# A minibinder for PBS lyase from Cyanophyceae

Target sequence: MNLQEVKHQFPEAAGEIEILESLGFASRSADWIDTLDIEQAQTACWLLGRVGNDQDADILISILSSQSSELWMQAATSLSLIATEKHFKSLLSILSTSSDPIQRNSVVYALAFLSNCEVNQEVISVLTEVAANTSETAFIRAQALEGIGNKLSQELPANLYQQALNVIIQGLDDAEAEVRFWSCFAAGAINIQETLPKLELLAQTDKTIVPGWWSVGEEAEDSITLMNGGEPPLREPEISKKLT

Starting binder sequence: MKSRAEYYKARHIRARILNLAEEIKNSDDETTREILFRIIFFMLERFFDEDDADEIIELVEKILE

Predicted starting complex, target first:
Amino acid sequence: MNLQEVKHQFPEAAGEIEILESLGFASRSADWIDTLDIEQAQTACWLLGRVGNDQDADILISILSSQSSELWMQAATSLSLIATEKHFKSLLSILSTSSDPIQRNSVVYALAFLSNCEVNQEVISVLTEVAANTSETAFIRAQALEGIGNKLSQELPANLYQQALNVIIQGLDDAEAEVRFWSCFAAGAINIQETLPKLELLAQTDKTIVPGWWSVGEEAEDSITLMNGGEPPLREPEISKKLT
Amino acid sequence: MKSRAEYYKARHIRARILNLAEEIKNSDDETTREILFRIIFFMLERFFDEDDADEIIELVEKILE
Repeated sequence: MNLQEVKHQFPEAAGEIEILESLGFASRSADWIDTLDIEQAQTACWLLGRVGNDQDADILISILSSQSSELWMQAATSLSLIATEKHFKSLLSILSTSSDPIQRNSVVYALAFLSNCEVNQEVISVLTEVAANTSETAFIRAQALEGIGNKLSQELPANLYQQALNVIIQGLDDAEAEVRFWSCFAAGAINIQETLPKLELLAQTDKTIVPGWWSVGEEAEDSITLMNGGEPPLREPEISKKLT
Repeated sequence: MKSRAEYYKARHIRARILNLAEEIKNSDDETTREILFRIIFFMLERFFDEDDADEIIELVEKILE
């Protein structure tokens, strides 16, 4: 999209876009974003996701690899809109070098929600490794499982496909409720029929609420409904101690 | 028209939006509130048609009252 089209689609943002134009958006870079106040920088990162070319994806990757941690979520969200296969190595490089859980999760989020390209075997391999790595936080492992559930296809090499299935199956037995929850999601989304007995057991027995969501058992029930050709209900999230 | 898998995934996005609305309600920081609103509008536009987005906006407004 061009800026005029973005202003037309988002008239409530038009004033902020005009301010960014006056501040030098046409010559944008990561350094230029660093000159902006936080609200303007967030809007600029959002705007890169709307108008985005290949260089805009490189700007967002630079921000995502930087110390500007308050921008990481918006950069990852915008990257999911505009990144293509040419950006995968740079995204995966951030994972290979970062020890910051928030930065790592931001990269995993961008990969889990890619919309401008198909994922390749390298991305699925990394999501599978992250999901299986007990040194990762439960939150990051769960996000990787969501990404696998969103992105896995049978067009990938059979051994990689099976490794991803095995990580989902193992995640149904994870000690952390978040991992069990998102493993239920992935099993349903991919339609892993061999998981039905375990999903049925979780549906009956696992009443652990995942903060901000619903119970593992409820997700298992919904996954079974989907896998049997039904339509799972809309659910209201449990808004609890994640409010901080 | 959404596929069954897209419908299933959209359910989780809808729940994320409602969680973000609750976080906005409970935040004292105006910058945080604005960031979270932009994430909500991004998700609404990306994952929902106008009719579904309008329904979710009504729920968001109810949470924020």

All structures and binding effects described here are computed, and none has been measured.

## Side chains along binder helices 1 and 2

Q: In the starting design, the first baseline, binder K9 hydrogen-bonds to the target's N150 backbone. R11 and R14 form salt bridges with target D222 and E236, and F42 rests on target T77 and L81. What do K9A, R11P, R14L and F42A do together?

A: Predicted binding is greatly reduced, and the mutant has no reliable placement on the target. Proline may distort helix 1 while the other replacements strip away contacts, but their effects cannot be separated.

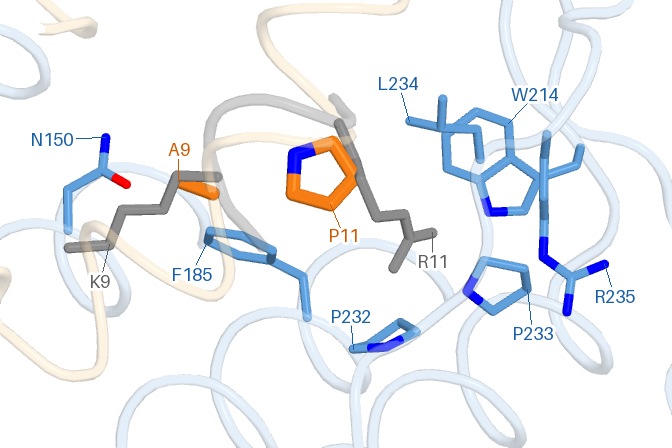
Binder R11P and K9A near target N150, F185 and P232–R235, with old side chains gray, new ones orange and target residues blue. The close-ups each come from a single predicted structure, whose polar contacts are dashed; the text follows the consensus of the predictions, so the two can differ.

Q: Binder E22 lies against target I239 and L243, and F42 against target T77 and L81. How does E22Y with F42D fare?

A: It comes out far ahead in the prediction and becomes the baseline. Y22 keeps the I239 contact, while D42 gains a salt bridge with target R50. Pairing with that positive charge is a plausible source of the gain, though neither replacement is tested alone.

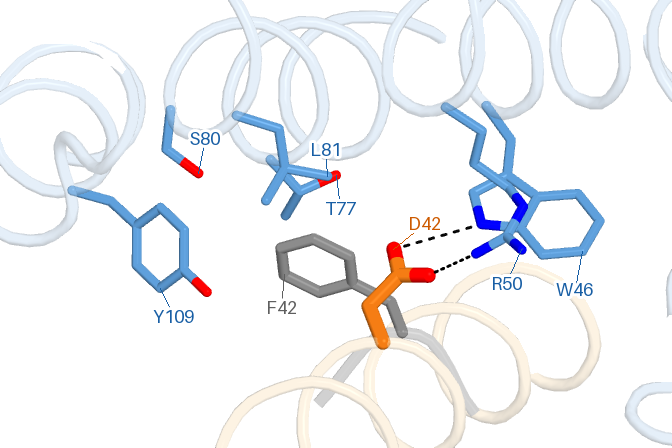
Binder F42D near target W46, R50, T77 and L81.

Q: Besides pairing with target D222, binder R11 hydrogen-bonds to the target's P233 backbone. Binder E34 sits near a like charge, target E39. What follows from R11Y and E34Q?

A: Predicted affinity decreases, so the baseline stays. Y11 reaches target W214 and L234 and hydrogen-bonds to D222 and P233, but the salt bridge is gone, and binder H12 loses contact with W214. The ring may crowd its neighbor, outweighing any relief from neutralizing position 34.

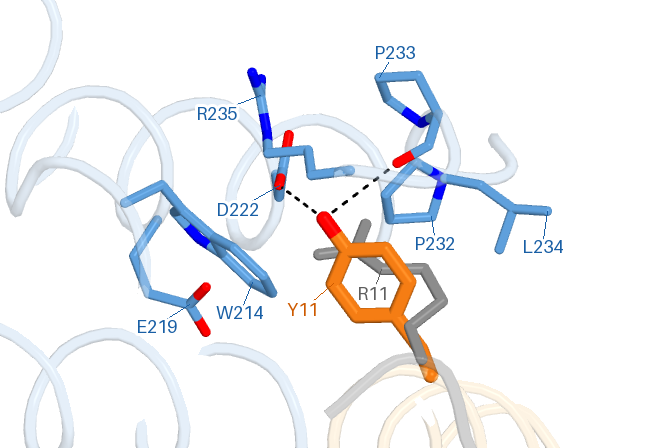
Binder R11Y among target W214, D222, P233 and L234.

Q: Binder R14 lies along target L234 and pairs with E236, while binder I39 only grazes target T77. What is the effect of R14Q and I39L?

A: The mutant comes out behind in the prediction and is dropped. L39 sits more firmly against T77 and Q14 still meets L234, but neutral glutamine cannot form the E236 salt bridge. That loss is the likeliest cost.

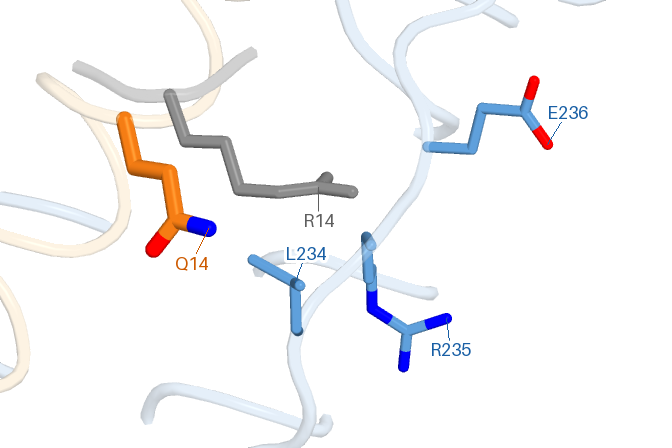
Binder R14Q beside target L234, R235 and E236.

## The target's aromatic cluster and its surroundings

Q: Binder H12 nestles among target F181, W182, F185, W213 and W214 and hydrogen-bonds to E219. Binder N19 bonds to the target's G212 backbone. What happens with H12W and N19W?

A: The pair is predicted to impair binding severely and is rejected. W12 keeps most of its aromatic neighbors but loses F185 and E219. W19 extends to target I239 and K242 without the backbone bond. The pocket around position 12 probably suits a small polar ring better than a bulky indole.

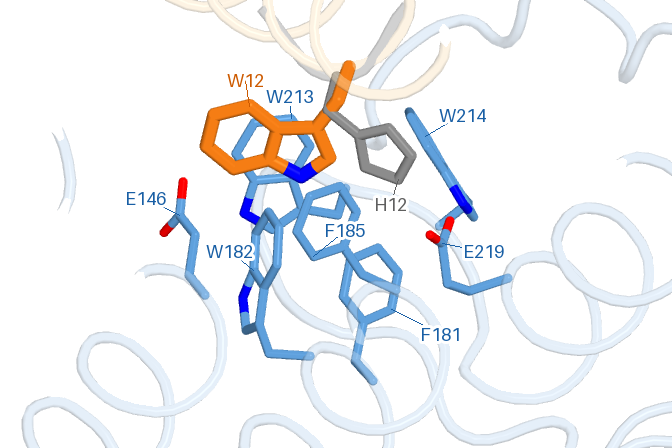
Binder H12W among target F181, W182, F185, W213, W214 and E219.

Q: Binder Y7 touches target E231, Y22 touches I239, I35 touches Q42, and M43 brushes Y109. Where do Y7F, Y22N, I35N and M43I leave the design?

A: Predicted binding is essentially unchanged, and the baseline stands. The asparagines keep their predecessors' partners, while F7 and I43 make only glancing contact. These positions seem tolerant, which points to D42 rather than Y22 as the source of the earlier gain.

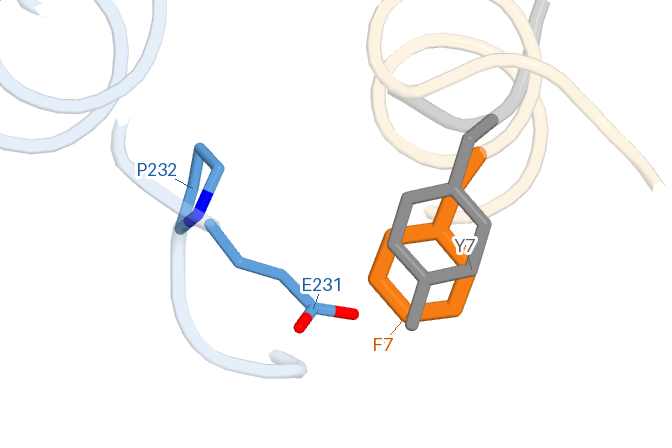
Binder Y7F near target E231 and P232.

Q: Binder Y22 meets target I239 and D42 pairs with target R50, whereas binder F37 and I57 have no lasting partner on the target. What comes of Y22L, F37E, D42W and I57W?

A: Predicted affinity decreases sharply, and none is kept. L22 still meets I239, but W42 gives up the salt bridge and merely skims target F10 and W46. This fits a preference for an acid at 42. E37 and W57 remain off the target, though they could disturb the binder's own fold.

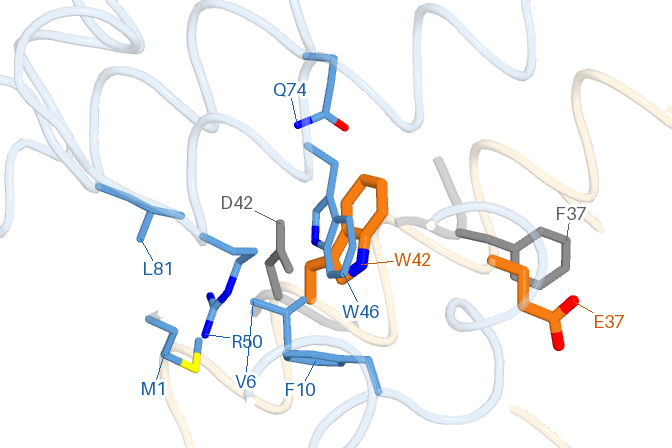
Binder D42W and F37E, with target F10, W46 and R50.

Q: Binder Y8 covers target F185, A189, L226 and P232 and hydrogen-bonds to E219. R11 pairs with target D222, L18 rests on P237, and T31 lightly contacts E39 and Q42. How do Y8L, R11Q, L18W and T31K compare?

A: Predicted binding is reduced, leaving the baseline in place. W18 spreads over target E236, P237 and I239, and K31 meets E39. However, L8 no longer reaches E219, D222 or P232, Q11 keeps only the P233 backbone bond, and binder R14 loses its salt bridge. Together these losses probably outweigh the added surface.

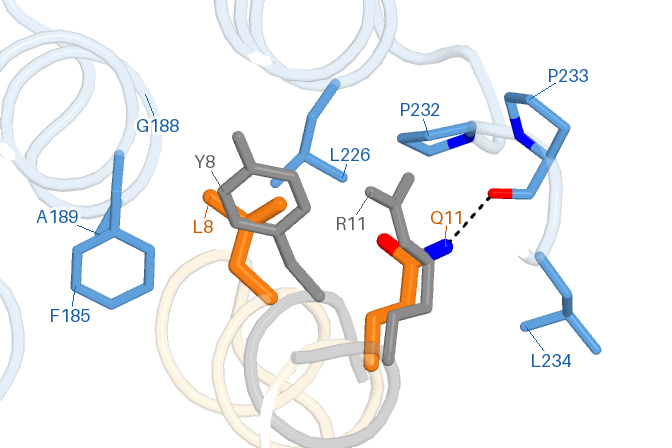
Binder Y8L and R11Q near target F185, A189, L226, P232 and P233.

## Binder helix 2 and the target's G212 loop

Q: Binder R38 hydrogen-bonds to target T43 and lies against W46, and binder F41 just reaches target F10. What do R38E and F41N do?

A: The mutant comes out far behind in the prediction and is discarded. E38 has only faint contact with target W46 and Q74, and N41 has no consistent partner. A short, charged side chain may cover W46 poorly, and removing the ring at 41 may add to the cost.

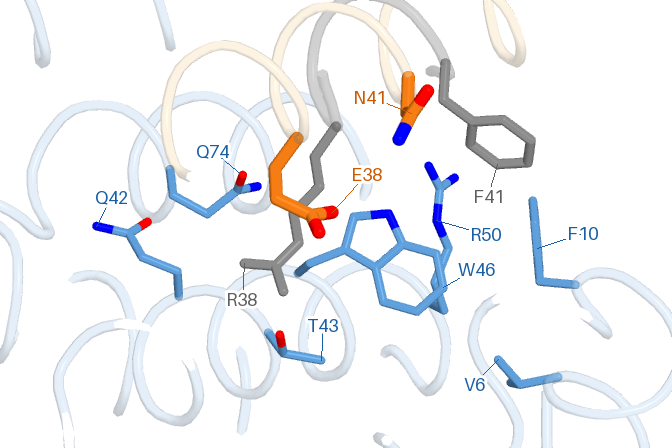
Binder R38E and F41N near target F10, T43, W46 and Q74.

Q: Binder N19 hydrogen-bonds to the target's G212 backbone, and Y22 leans on target I239. What about N19H with Y22S?

A: Predicted affinity holds about level, so neither is adopted. H19 touches G212 without the hydrogen bond, and even the small S22 reaches I239. Neither that bond nor a ring at 22 appears necessary.

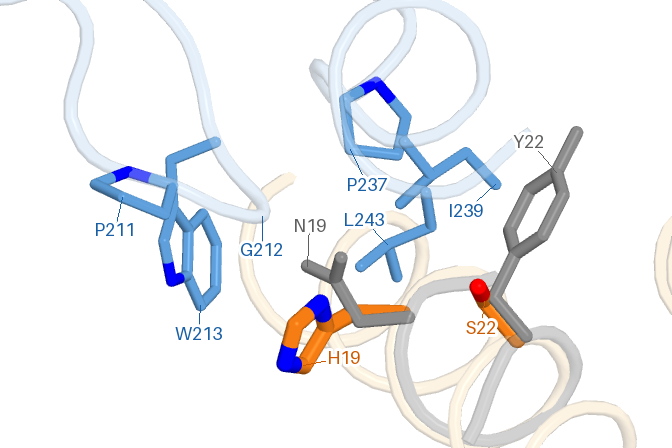
Binder N19H and Y22S beside target G212, P237 and I239.

Q: Binder R16 pairs with target E146 and lies against F113 and W213, while N19 bonds to target G212. How does R16A with N19Y turn out?

A: Predicted binding is about the same, and the baseline is retained. A16 loses the salt bridge and hardly reaches W213, while Y19 adds target P237 and I239. The added contact may offset the loss, or R16 may contribute little.

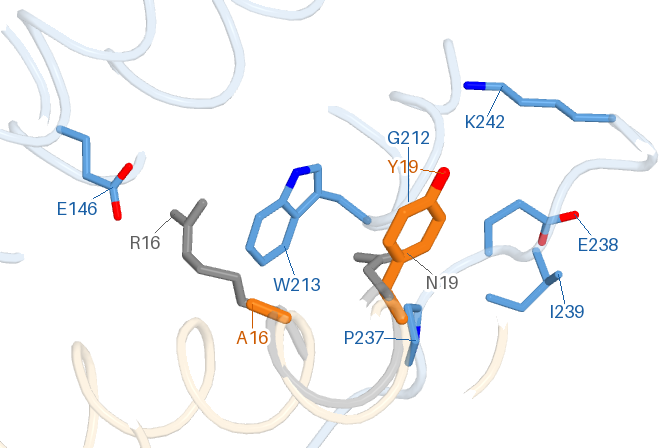
Binder N19Y and R16A near target E146, G212, W213, P237 and I239.

## The target's L226 patch and Q42 helix

Q: Binder Y8 sits on the target's largely nonpolar patch around F185 and L226, with its hydroxyl bonded to E219. Binder E34 lies near target E39. What is the result of Y8F and E34N?

A: Predicted affinity increases, making this the new baseline. F8 loses the hydrogen bond but keeps the ring's other contacts and adds target S223. N34 touches target M1 and removes the like-charge pairing. A fully nonpolar ring, reduced repulsion or both could explain the gain.

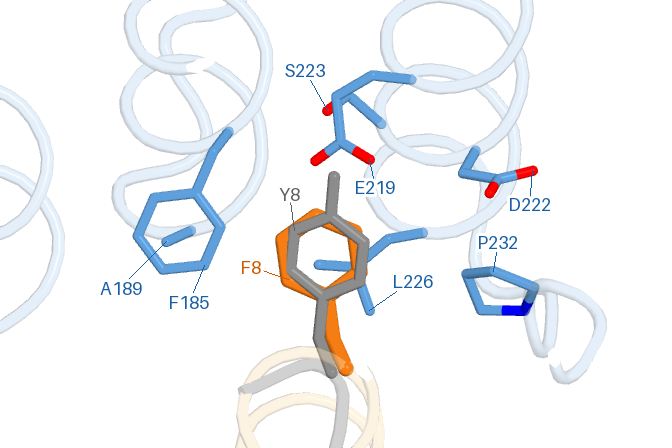
Binder Y8F among target F185, A189, E219, S223, L226 and P232.

Q: Binder R11 now pairs with target E219 and D222 but also lies near the positive R235. N19 bonds to target G212, I35 touches Q42, and I40 touches L3. What do R11E, N19G, I35T and I40L bring?

A: The mutant comes out about even in the prediction and is not kept. E11 trades its salt bridges for contact with target L234, and G19 and L40 contribute little contact. New hydrogen bonds may compensate, from binder T35 to target Q42 and from binder K9 and R14 to the target backbone. The arginine's salt bridges therefore look dispensable.

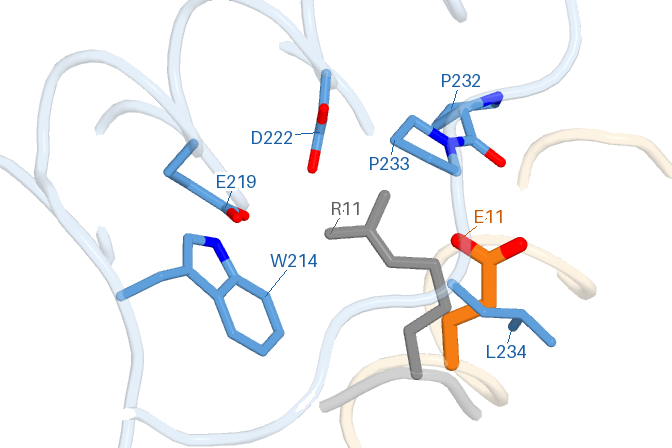
Binder R11E near target E219, D222, P233 and L234.

Q: Binder R4 hydrogen-bonds to the target backbone at L226, G229 and G230, N19 to G212, and R38 to the target's T43. I35 rests against target Q42. How do R4P, N19A, I35N and R38L perform?

A: They are predicted to improve binding, and all carry forward. P4 only brushes L226, A19 meets target P237, and N35 stays against Q42. L38 lies on target Q42 and W46, while binder N34 gains a hydrogen bond to Q42. Leucine succeeding in a spot where glutamate accompanied a large loss suggests that W46 favors nonpolar cover, though no single replacement can be credited.

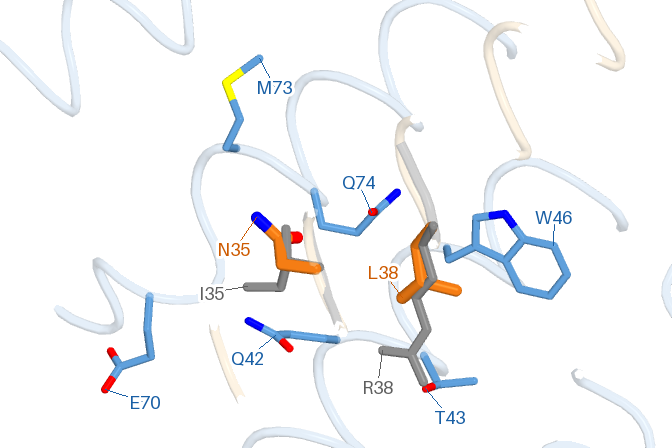
Binder R38L and I35N near target Q42, T43, W46 and Q74.

## The flanks of binder helix 1

Q: In this baseline, binder K9 touches only target F185. R11 pairs with target E219 and D222, close to R235. What changes with K9Y and R11K?

A: Predicted binding is improved, and the mutant takes over as the baseline. Y9 spans target F113, E146, N150 and F185 and hydrogen-bonds to E146. K11 shifts to a salt bridge with target E231 and a bond to the P232 backbone, no longer close to R235. Both fuller coverage and better charge placement may help.

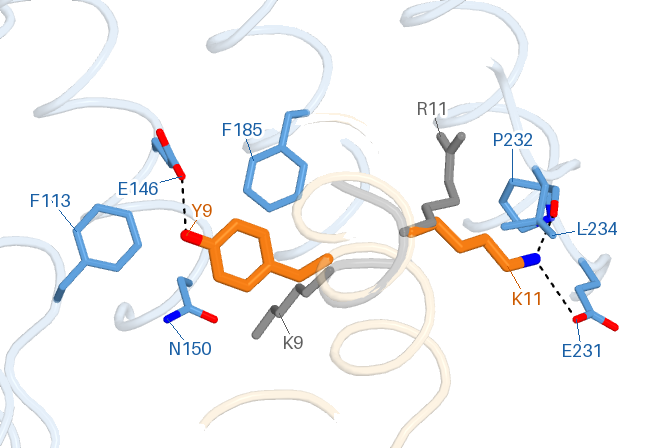
Binder K9Y and R11K with target F113, E146, N150, F185, E231 and P232.

Q: Neither Y7 nor E23 of the binder now maintains contact with the target. What do Y7K and E23T do?

A: Predicted binding is effectively unchanged, so both are left out. K7 stays clear of the target and T23 only grazes target L243, consistent with positions at the margin of the interface.

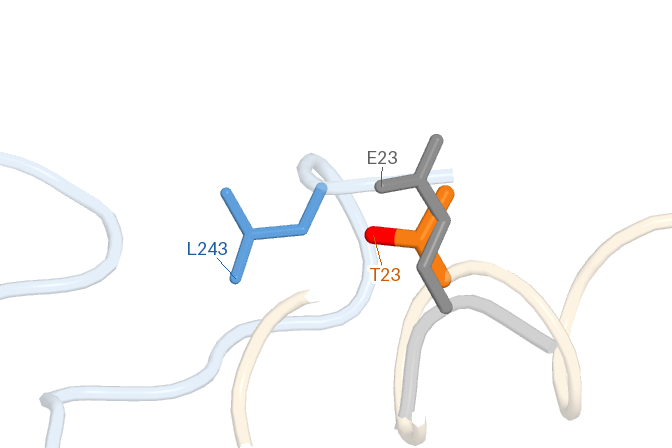
Binder E23T near target L243.

## What the target wants from a binder

The best design carries R4P, Y8F, K9Y, R11K, N19A, E22Y, E34N, I35N, R38L and F42D. It comes out far ahead of the start in the prediction, with a confidently modelled interface.

Final binder sequence: MKSPAEYFYAKHIRARILALAYEIKNSDDETTRNNLFLIIFDMLERFFDEDDADEIIELVEKILE

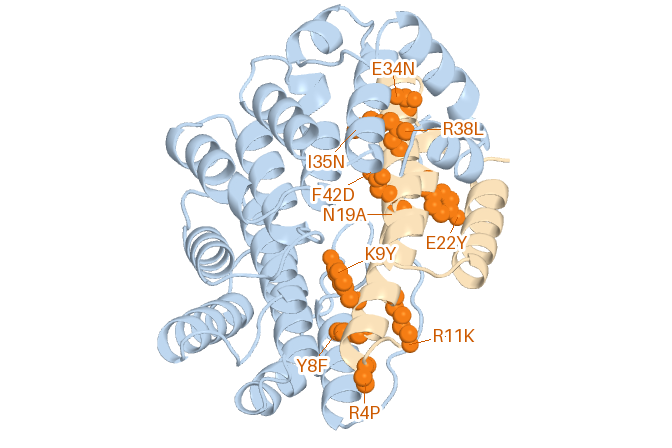
The final complex, with the target pale blue, the binder pale orange and side chains that differ from the start shown as orange spheres.

On binder helix 1, the predictions favor phenylalanine at 8 against target F185 and L226, and tyrosine at 9 reaching F113 and E146. They favor a compact histidine at 12, bonded to target E219 within the aromatic cluster, and positive side chains at 11 and 14 facing target E231 and E236.

On binder helix 2, they favor aspartate at 42 opposite target R50, leucine at 38 over target W46, and a neutral asparagine at 34 near target E39 and Q42. Binder positions 7, 19, 22, 23 and 35 appear more forgiving.

The predictions argue against proline or tyrosine at 11, tryptophan at 12 or 42, glutamate at 38, and removing the ring at 8 or the charge at 14. Because every mutant combines replacements, each of these preferences is an inference.